The target is the nucleotidyl transferase AbiEii/AbiGii toxin family protein from Enterobacterales.

Target sequence: MVIPIRWSCVKTLNEVMCDKLVSLVATTKYIRYRDLWDLPWLIQQNATYDIDLIRKKIQDYRIPNYDDLLAQRIQSIDRVVGDGSFSAEMRRFLPQAVFDRTLGREAFSQYLSSELKALLSALQQALKGEGGKVPFVM

Starting nanobody, numbered sequentially along the chain: QVQLQESGGGLVQPGGSLRLSCAASGFTGDIYAMRWYRQAPGEEREFVAFINDFFGTINYADSVKGRFTISRDNGKNTLYLQMNSLKPEDTAVYFCVARDAGGRNSWGQGTQVTVSS

Backbone model:
């Protein structure tokens, strides 16, 4: 057996995060609103991204302009997080109590934008090969 | 202007307990996420515990799970870290960090915890 259940569970969270980092950036025809929520939530679950896995996925999906798309996504985060369509989409998935304490509060959009920009900027630096400690949660 | 002040550090024997506090002042917006970090001499800062009021999540480093408990008293703007079953490897300066909705991080000055017989 090549992939035991324990290995699959650990890699699933980190791989899910890698998948969402690739698709949130590379999908340009529409906004992946669920990923805007899921990425900060994955950080709360101590998921980490594997830079080598992200590079492999970028190559496998043939996204040669990923760096440009990443820069564009960083610039657009405030707009897409503040979009009423984001609230409307997430209301379909979230329990009412969760919605009320998050998207129902004005400060949540600022929090989410801040976390997403920090995460995407850290990814940008890692893809350039810039080293050093990057506390993406801080 | 946000200021954070840690307290409650000290010298304790292995197996003992300490309760750290982090008092926040000067904050005019919501503090929604707070963390404890620690740093031992010659080592990098290490994540210890996290609390997020929006998602309702609490997380711990594997090295402290089951021994440390993070909590918050919203009425006093105080973050706590209850540390039980302390070990010599828990010796470090402990820092609290708060992040506001605008993405600004505020760090405390740290409080020393020393676990030694």
């Amino acid at each position: 057996m090549v992939i035991p259940i324990r290995w699959s569970c650990v890699k699933t969270l980190n791989e899910v995060m890698c998948d969402k980092l690739v698709s949130l950036v590379a999908t340009t025809k529409y906004i992946r609103y669920r990923d805007l929520w899921d990425l900060p939530w994955l950080i709360q679950q101590n998921a980490t991204y594997d830079i080598d896995l992200i590079r492999k996925k970028i190559q496998d999906y043939r996204i040669p302009n990923y760096d440009d798309l990443l820069a564009q996504r960083i610039q657009s985060i405030d707009r897409v997080v503040g979009d009423g369509s984001f609230s409307a989409e997430m209301r379909r998935f979230l329990p009412q109590a969760v919605f009320d304490r998050t998207l129902g509060r004005e400060a949540f959009s600022q929090y989410l934008s801040s976390e997403l920009k920090a995460l995407l900027s850290a990814l940008q630096q890692a893809l350039k090969g810039e080293g050093g400690k990057v506390p993406f949660v801080m | 202007q946000v200021q954070l002040q840690e307290s409650g550090g000290g010298l304790v024997q292995p197996g003992g307990s300490l309760r750290l506090s982090c008092a926040a002042s000067g904050f005019t917006g919501d503090i929604y996420a707070m963390r404890w970090y620690r740093q031992a001499p010659g080592e990098e800062r290490e994540f210890v515990a996290f609390i997020n009021d929006f998602f309702g999540t609490i997380n711990y480093a594997d090295s402290v799970k089951g021994r440390f408990t993070i909590s918050r008293d919203n009425g006093k703007n105080t973050l706590y870290l209850q540390m039980n079953s302390l070990k010599p490897e828990d010796t470090a300066v402990y820092f609290c960090v708060a992040r506001d909705a605008g993405g600004r991080n505020s760090w405390g000055q740290g409080t020393q915890v020393t676990v030694s017989s």

Nothing here is measured in a lab: every structure and every outcome is a computed prediction.

Problem: In the nanobody, N59 of CDR2 hydrogen-bonds to the backbone of target Q44, and A101 of CDR3 only grazes target A107, Q110, Y111 and S114. What does N59H/A101V do?

Solution: Predicted affinity is higher, and this design becomes the parent, the one that later edits build on. H59 keeps the hydrogen bond, while V101 packs against target A107 and Q110. The larger valine may fill space beside that helix, though either edit could be responsible.

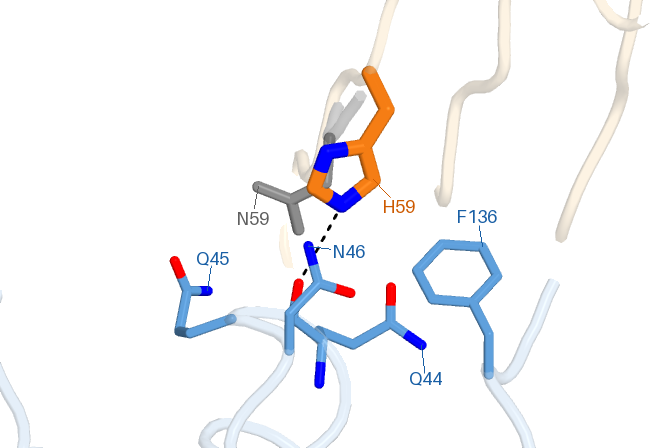
N59H near target Q44, Q45, N46 and F136, with the old side chain gray, the new one orange and target residues blue. Throughout, dashed lines are the polar contacts of just the one model drawn; a bond that most other predictions lack is treated as absent in the text.

Problem: In CDR2, F54 lies against target R105, A107, F108 and Y111 and makes a backbone hydrogen bond to target R101. T57 rests on target Q44. How does F54Y/T57L compare?

Solution: Predicted affinity is about the same, so the parent stays. Y54 keeps the backbone bond and its packing on target F108 and Y111 but loses R105 and A107, while L57 reaches target Q45 as well as Q44. Gains and losses may cancel.

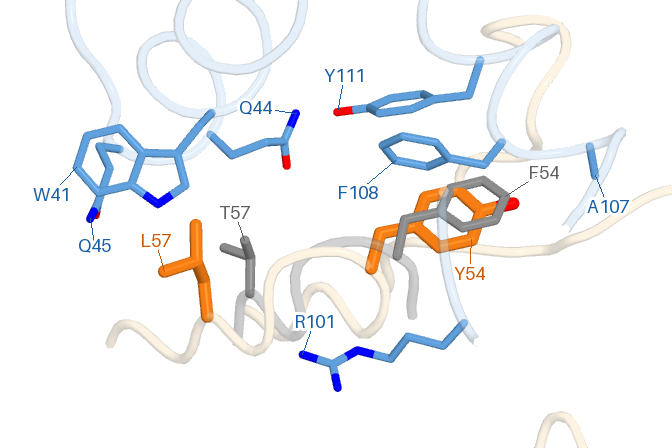
F54Y/T57L among target W41, Q44, Q45, R101, F108 and Y111.

Problem: What if the nanobody's T57, packed on target Q44, is changed alone, by T57K?

Solution: The edit is expected to hurt and is dropped. K57 only brushes target Q44 and Q45, and nanobody H59 loses its backbone partner. A long, charged side chain seems to settle poorly against these neutral glutamines.

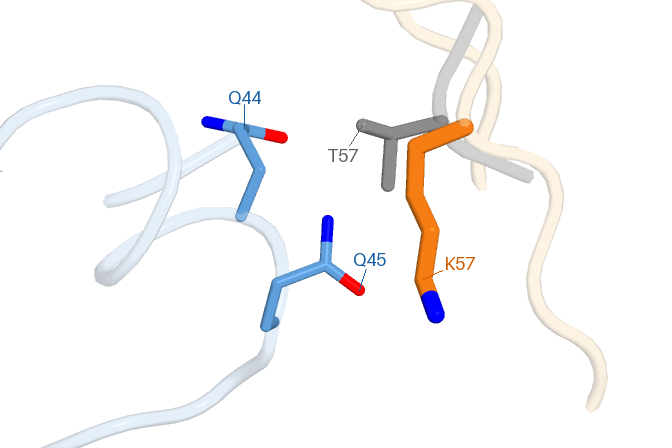
T57K beside target Q44 and Q45.

Problem: D30 in CDR1 is at the fringe of target A107, and N52 in CDR2 packs on target Q44. What follows from D30M/N52F?

Solution: The prediction hardly moves, and neither edit is kept. M30 lies against target R105 and A107, and F52 against target Q44 and Y111. However, nanobody F55 slips off target P40 and Y111, so the added bulk may simply trade one contact for another.

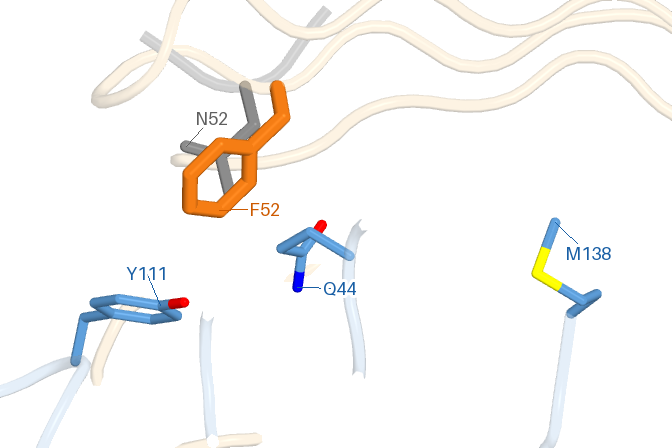
N52F with target Q44, Y111 and M138.

Problem: G29 in CDR1 has no steady contact, while F55 in CDR2 nestles among target W37, P40, W41, Q44, F108 and Y111. How does G29Y/F55R fare?

Solution: Predicted affinity is far lower, and the parent stands. The complex cannot be modelled with confidence, so new contacts are unknown. Putting a charge into a largely aromatic pocket is the likely cost, although G29Y may contribute.

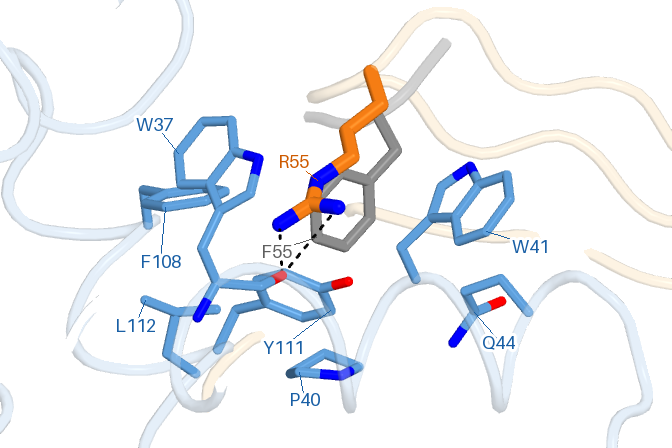
F55R amid target W37, P40, W41, Q44, F108 and Y111.

Problem: The nanobody's N105, in CDR3, makes glancing contact with target M138. Does N105S matter?

Solution: It is expected to make little difference and is left behind. S105 has no lasting contact, suggesting that the asparagine contributes little.

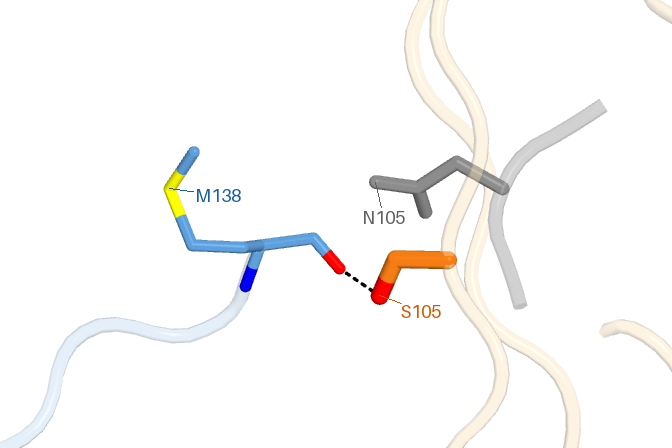
N105S near target M138.

Problem: I31 in CDR1 has no steady partner, and F54 sits against target R105, A107, F108 and Y111. What comes of I31L/F54W?

Solution: The pair is expected to hurt and is discarded. No reliable pose emerges. Tryptophan may be too large for a site that accepts tyrosine, but a change in CDR1 shape from I31L is also possible.

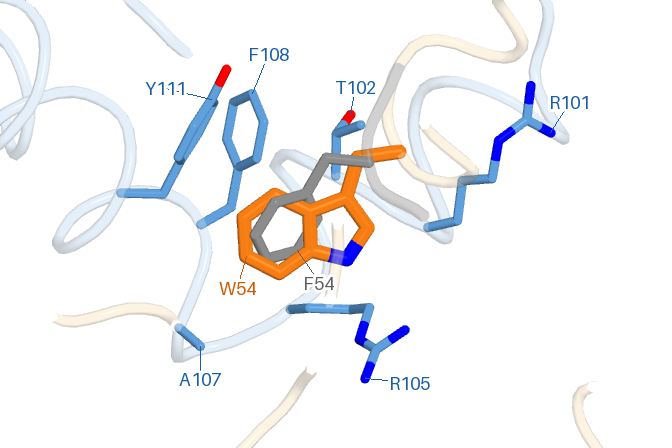
F54W with target R101, R105, A107, F108 and Y111.

Problem: The nanobody's N52 still packs on target Q44. What does N52H do by itself?

Solution: This edit is expected to help, and it joins the parent. H52 packs on target Q44 and Y111 and hydrogen-bonds to Y111. Nearby, nanobody D53 gains a salt bridge to target R105, and T57 a hydrogen bond to target Q45. Histidine probably suits the site by offering both a flat ring and a polar nitrogen, whereas phenylalanine offers only the ring.

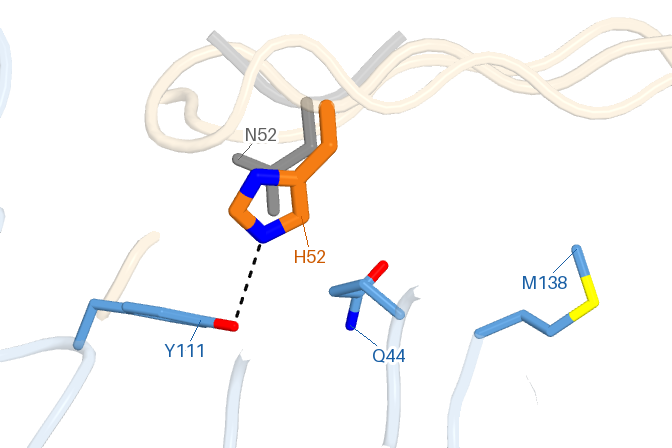
N52H with target Q44, Y111 and M138.

Problem: In this parent, neither D30 in CDR1 nor G102 in CDR3 touches the target consistently. What is the effect of D30E/G102R?

Solution: Predicted affinity is essentially unchanged, and so is the parent. E30 just reaches target A107, and R102 finds no partner. Nanobody Y32 gains a hydrogen bond to target E115, with no evident benefit.

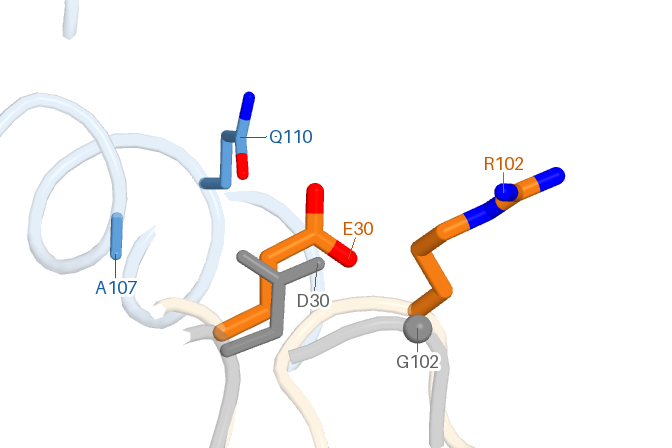
D30E/G102R near target A107 and Q110.

Problem: The nanobody's F54 now packs on target T102, R105, A107, F108 and Y111, and H59 bonds to the backbone of target Q44. How about F54L/H59Y?

Solution: The pair is expected to hurt badly and is not kept. The pose is uncertain. Leucine lacks a flat face for the target's aromatic rings, and tyrosine may be too long to preserve the bond at 59, but the two effects cannot be separated.

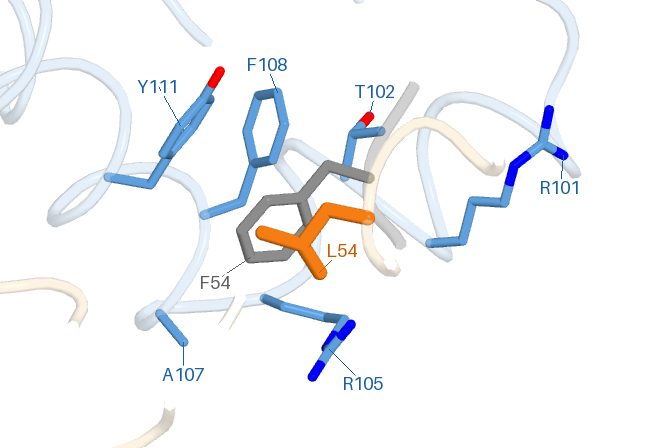
F54L with target T102, R105, A107, F108 and Y111.

Problem: The nanobody's T57 packs on target Q44 and bonds to Q45, while its V101 leans on target A107, Q110 and Y111. What happens with T57Y/V101E?

Solution: Predicted affinity falls sharply, with no dependable pose, and the parent remains. Glutamate would bring a charge to a patch that valine covers with hydrocarbon, and tyrosine could crowd the glutamines. Either might explain the drop.

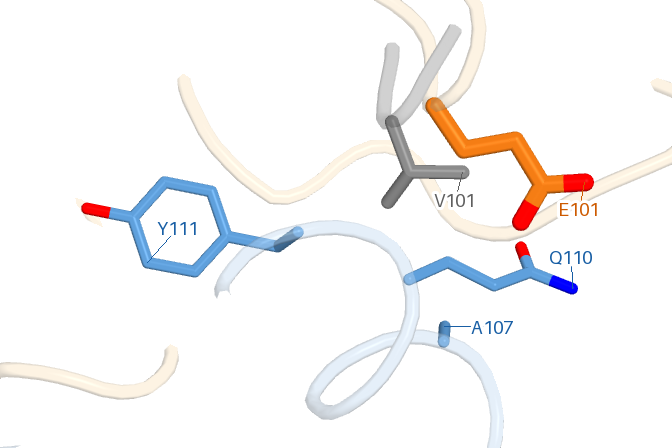
V101E, overlaid on the parent's pose, with target A107, Q110 and Y111.

Problem: Y32 in CDR1 and F54 in CDR2 both press on target Y111, with F54 also covering T102, R105, A107 and F108. Where does Y32L/F54M lead?

Solution: Predicted affinity is much lower, and both edits are abandoned. The model gives no trustworthy placement. Both replacements are hydrophobic, so ring shape may matter around target Y111, though neither is tested alone.

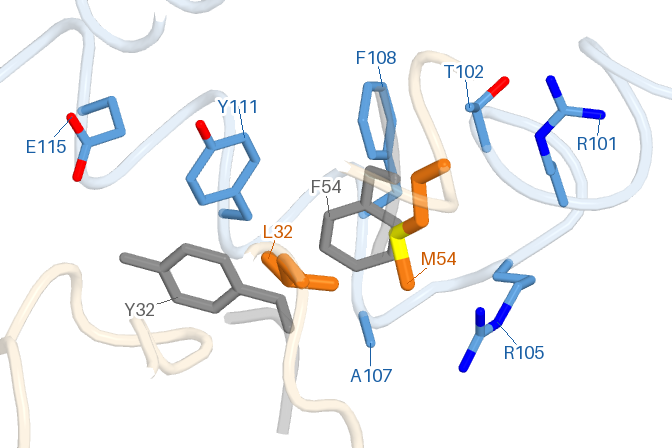
Y32L/F54M around target R105, A107, F108, Y111 and E115.

Problem: In CDR2, F50 packs on target Q44, and G56 has no steady contact. What does F50Y/G56E bring?

Solution: The pair is expected to help and gives the next parent. Y50 keeps the packing and adds a hydrogen bond to target Q44, while E56 lies along target R101 and forms a salt bridge with it. Each plausibly adds a polar partner without giving up packing, and their shares are unknown.

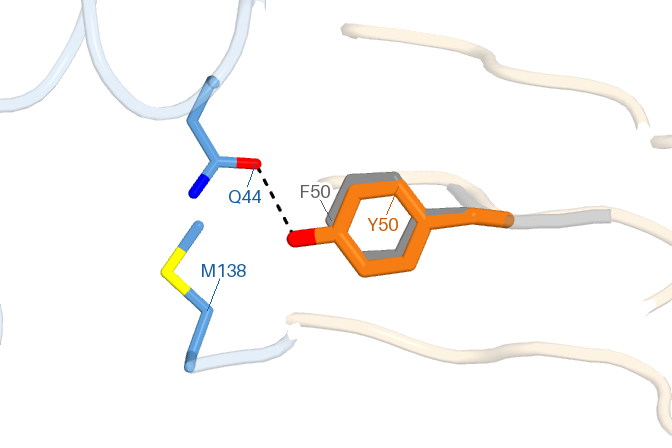
F50Y with target Q44 and M138.

Problem: The nanobody's H52 packs on target Q44 and Y111 and bonds to Y111, and its D53 forms a salt bridge with target R105. What is predicted for H52D/D53T?

Solution: A large loss of affinity is predicted, so the parent is retained. D52 scarcely meets target Q44, and T53 only skims target R101 and R105. Losing the ring, its hydrogen bond and the charge pair together probably accounts for this.

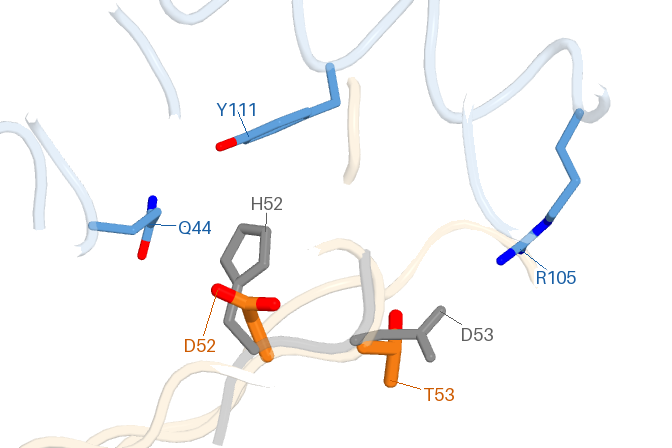
H52D/D53T with target Q44, R105 and Y111.

Problem: D53 in CDR2 pairs with target R105, and R99 in CDR3 lightly touches target M138. How does D53P/R99S turn out?

Solution: These edits are expected to hurt greatly and are set aside. No convincing pose is found. Proline removes a charge and may distort the loop carrying nanobody F54 and F55, but R99S cannot be ruled out.

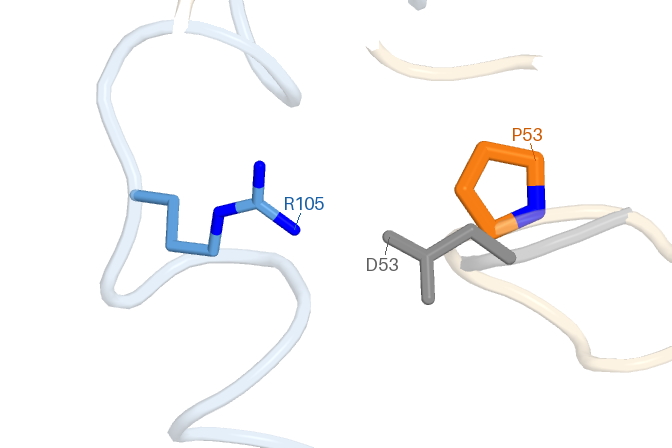
D53P beside target R105.

Problem: In CDR1, G29 now grazes target R105, and D30 grazes target A107. What does G29N/D30E do?

Solution: Predicted affinity is higher, and both edits are kept. N29 has no steady contact, but E30 forms a salt bridge with target R105 and packs on A107. Nanobody D53 and F54 let go of that arginine, while R99 gains a salt bridge to target E115. D30E brought no gain alongside G102R in an earlier parent, so its longer reach may pay only with N29 or the newer CDR2.

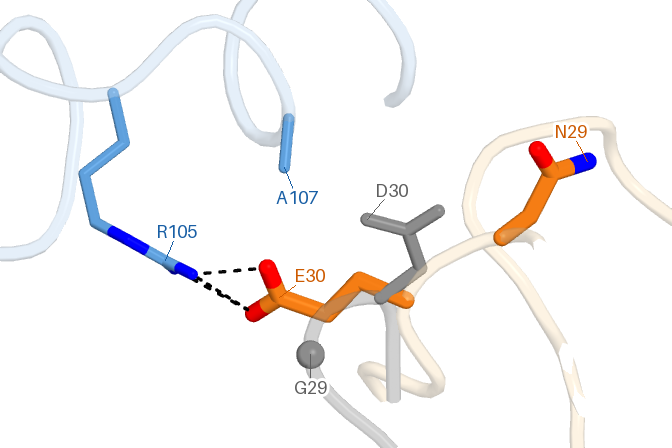
G29N/D30E near target R105 and A107.

That design is the best overall, with predicted affinity far higher than at the start and a confidently modelled interface. It carries G29N/D30E/F50Y/N52H/G56E/N59H/A101V.

Final sequence: QVQLQESGGGLVQPGGSLRLSCAASGFTNEIYAMRWYRQAPGEEREFVAYIHDFFETIHYADSVKGRFTISRDNGKNTLYLQMNSLKPEDTAVYFCVARDVGGRNSWGQGTQVTVSS

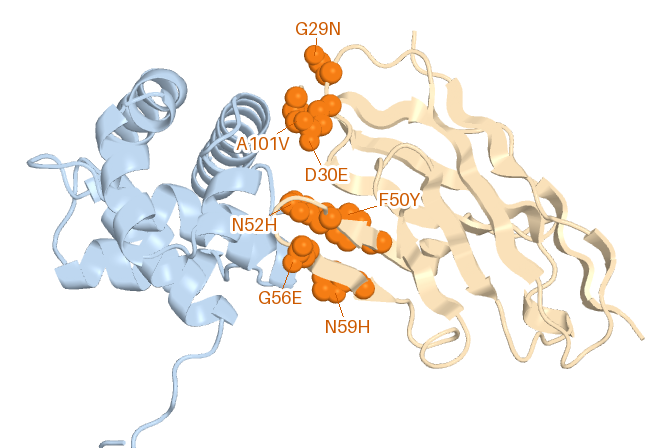
The final complex, with the target pale blue, the nanobody pale orange and side chains that differ from the start as orange spheres.

The predictions favor an aromatic core in CDR2: F55 in the pocket lined by target W37, P40, W41 and F108, and F54, or perhaps tyrosine, against target A107, F108 and Y111. Around it they favor rings that also hydrogen-bond, with nanobody Y50 and H59 addressing target Q44, H52 addressing target Y111, and Y32 spanning target Y111 and E115. A compact hydrophobic valine suits nanobody position 101. At the rim, the favored design matches charges, pairing its E30, E56 and R99 with target R105, R101 and E115, respectively.

The predictions argue against lysine at nanobody position 57. Less certainly, because these edits come in pairs, they also disfavor charge at 55 or 101, aspartate at 52, proline at 53, tryptophan at 54 and loss of the rings at 32 and 54.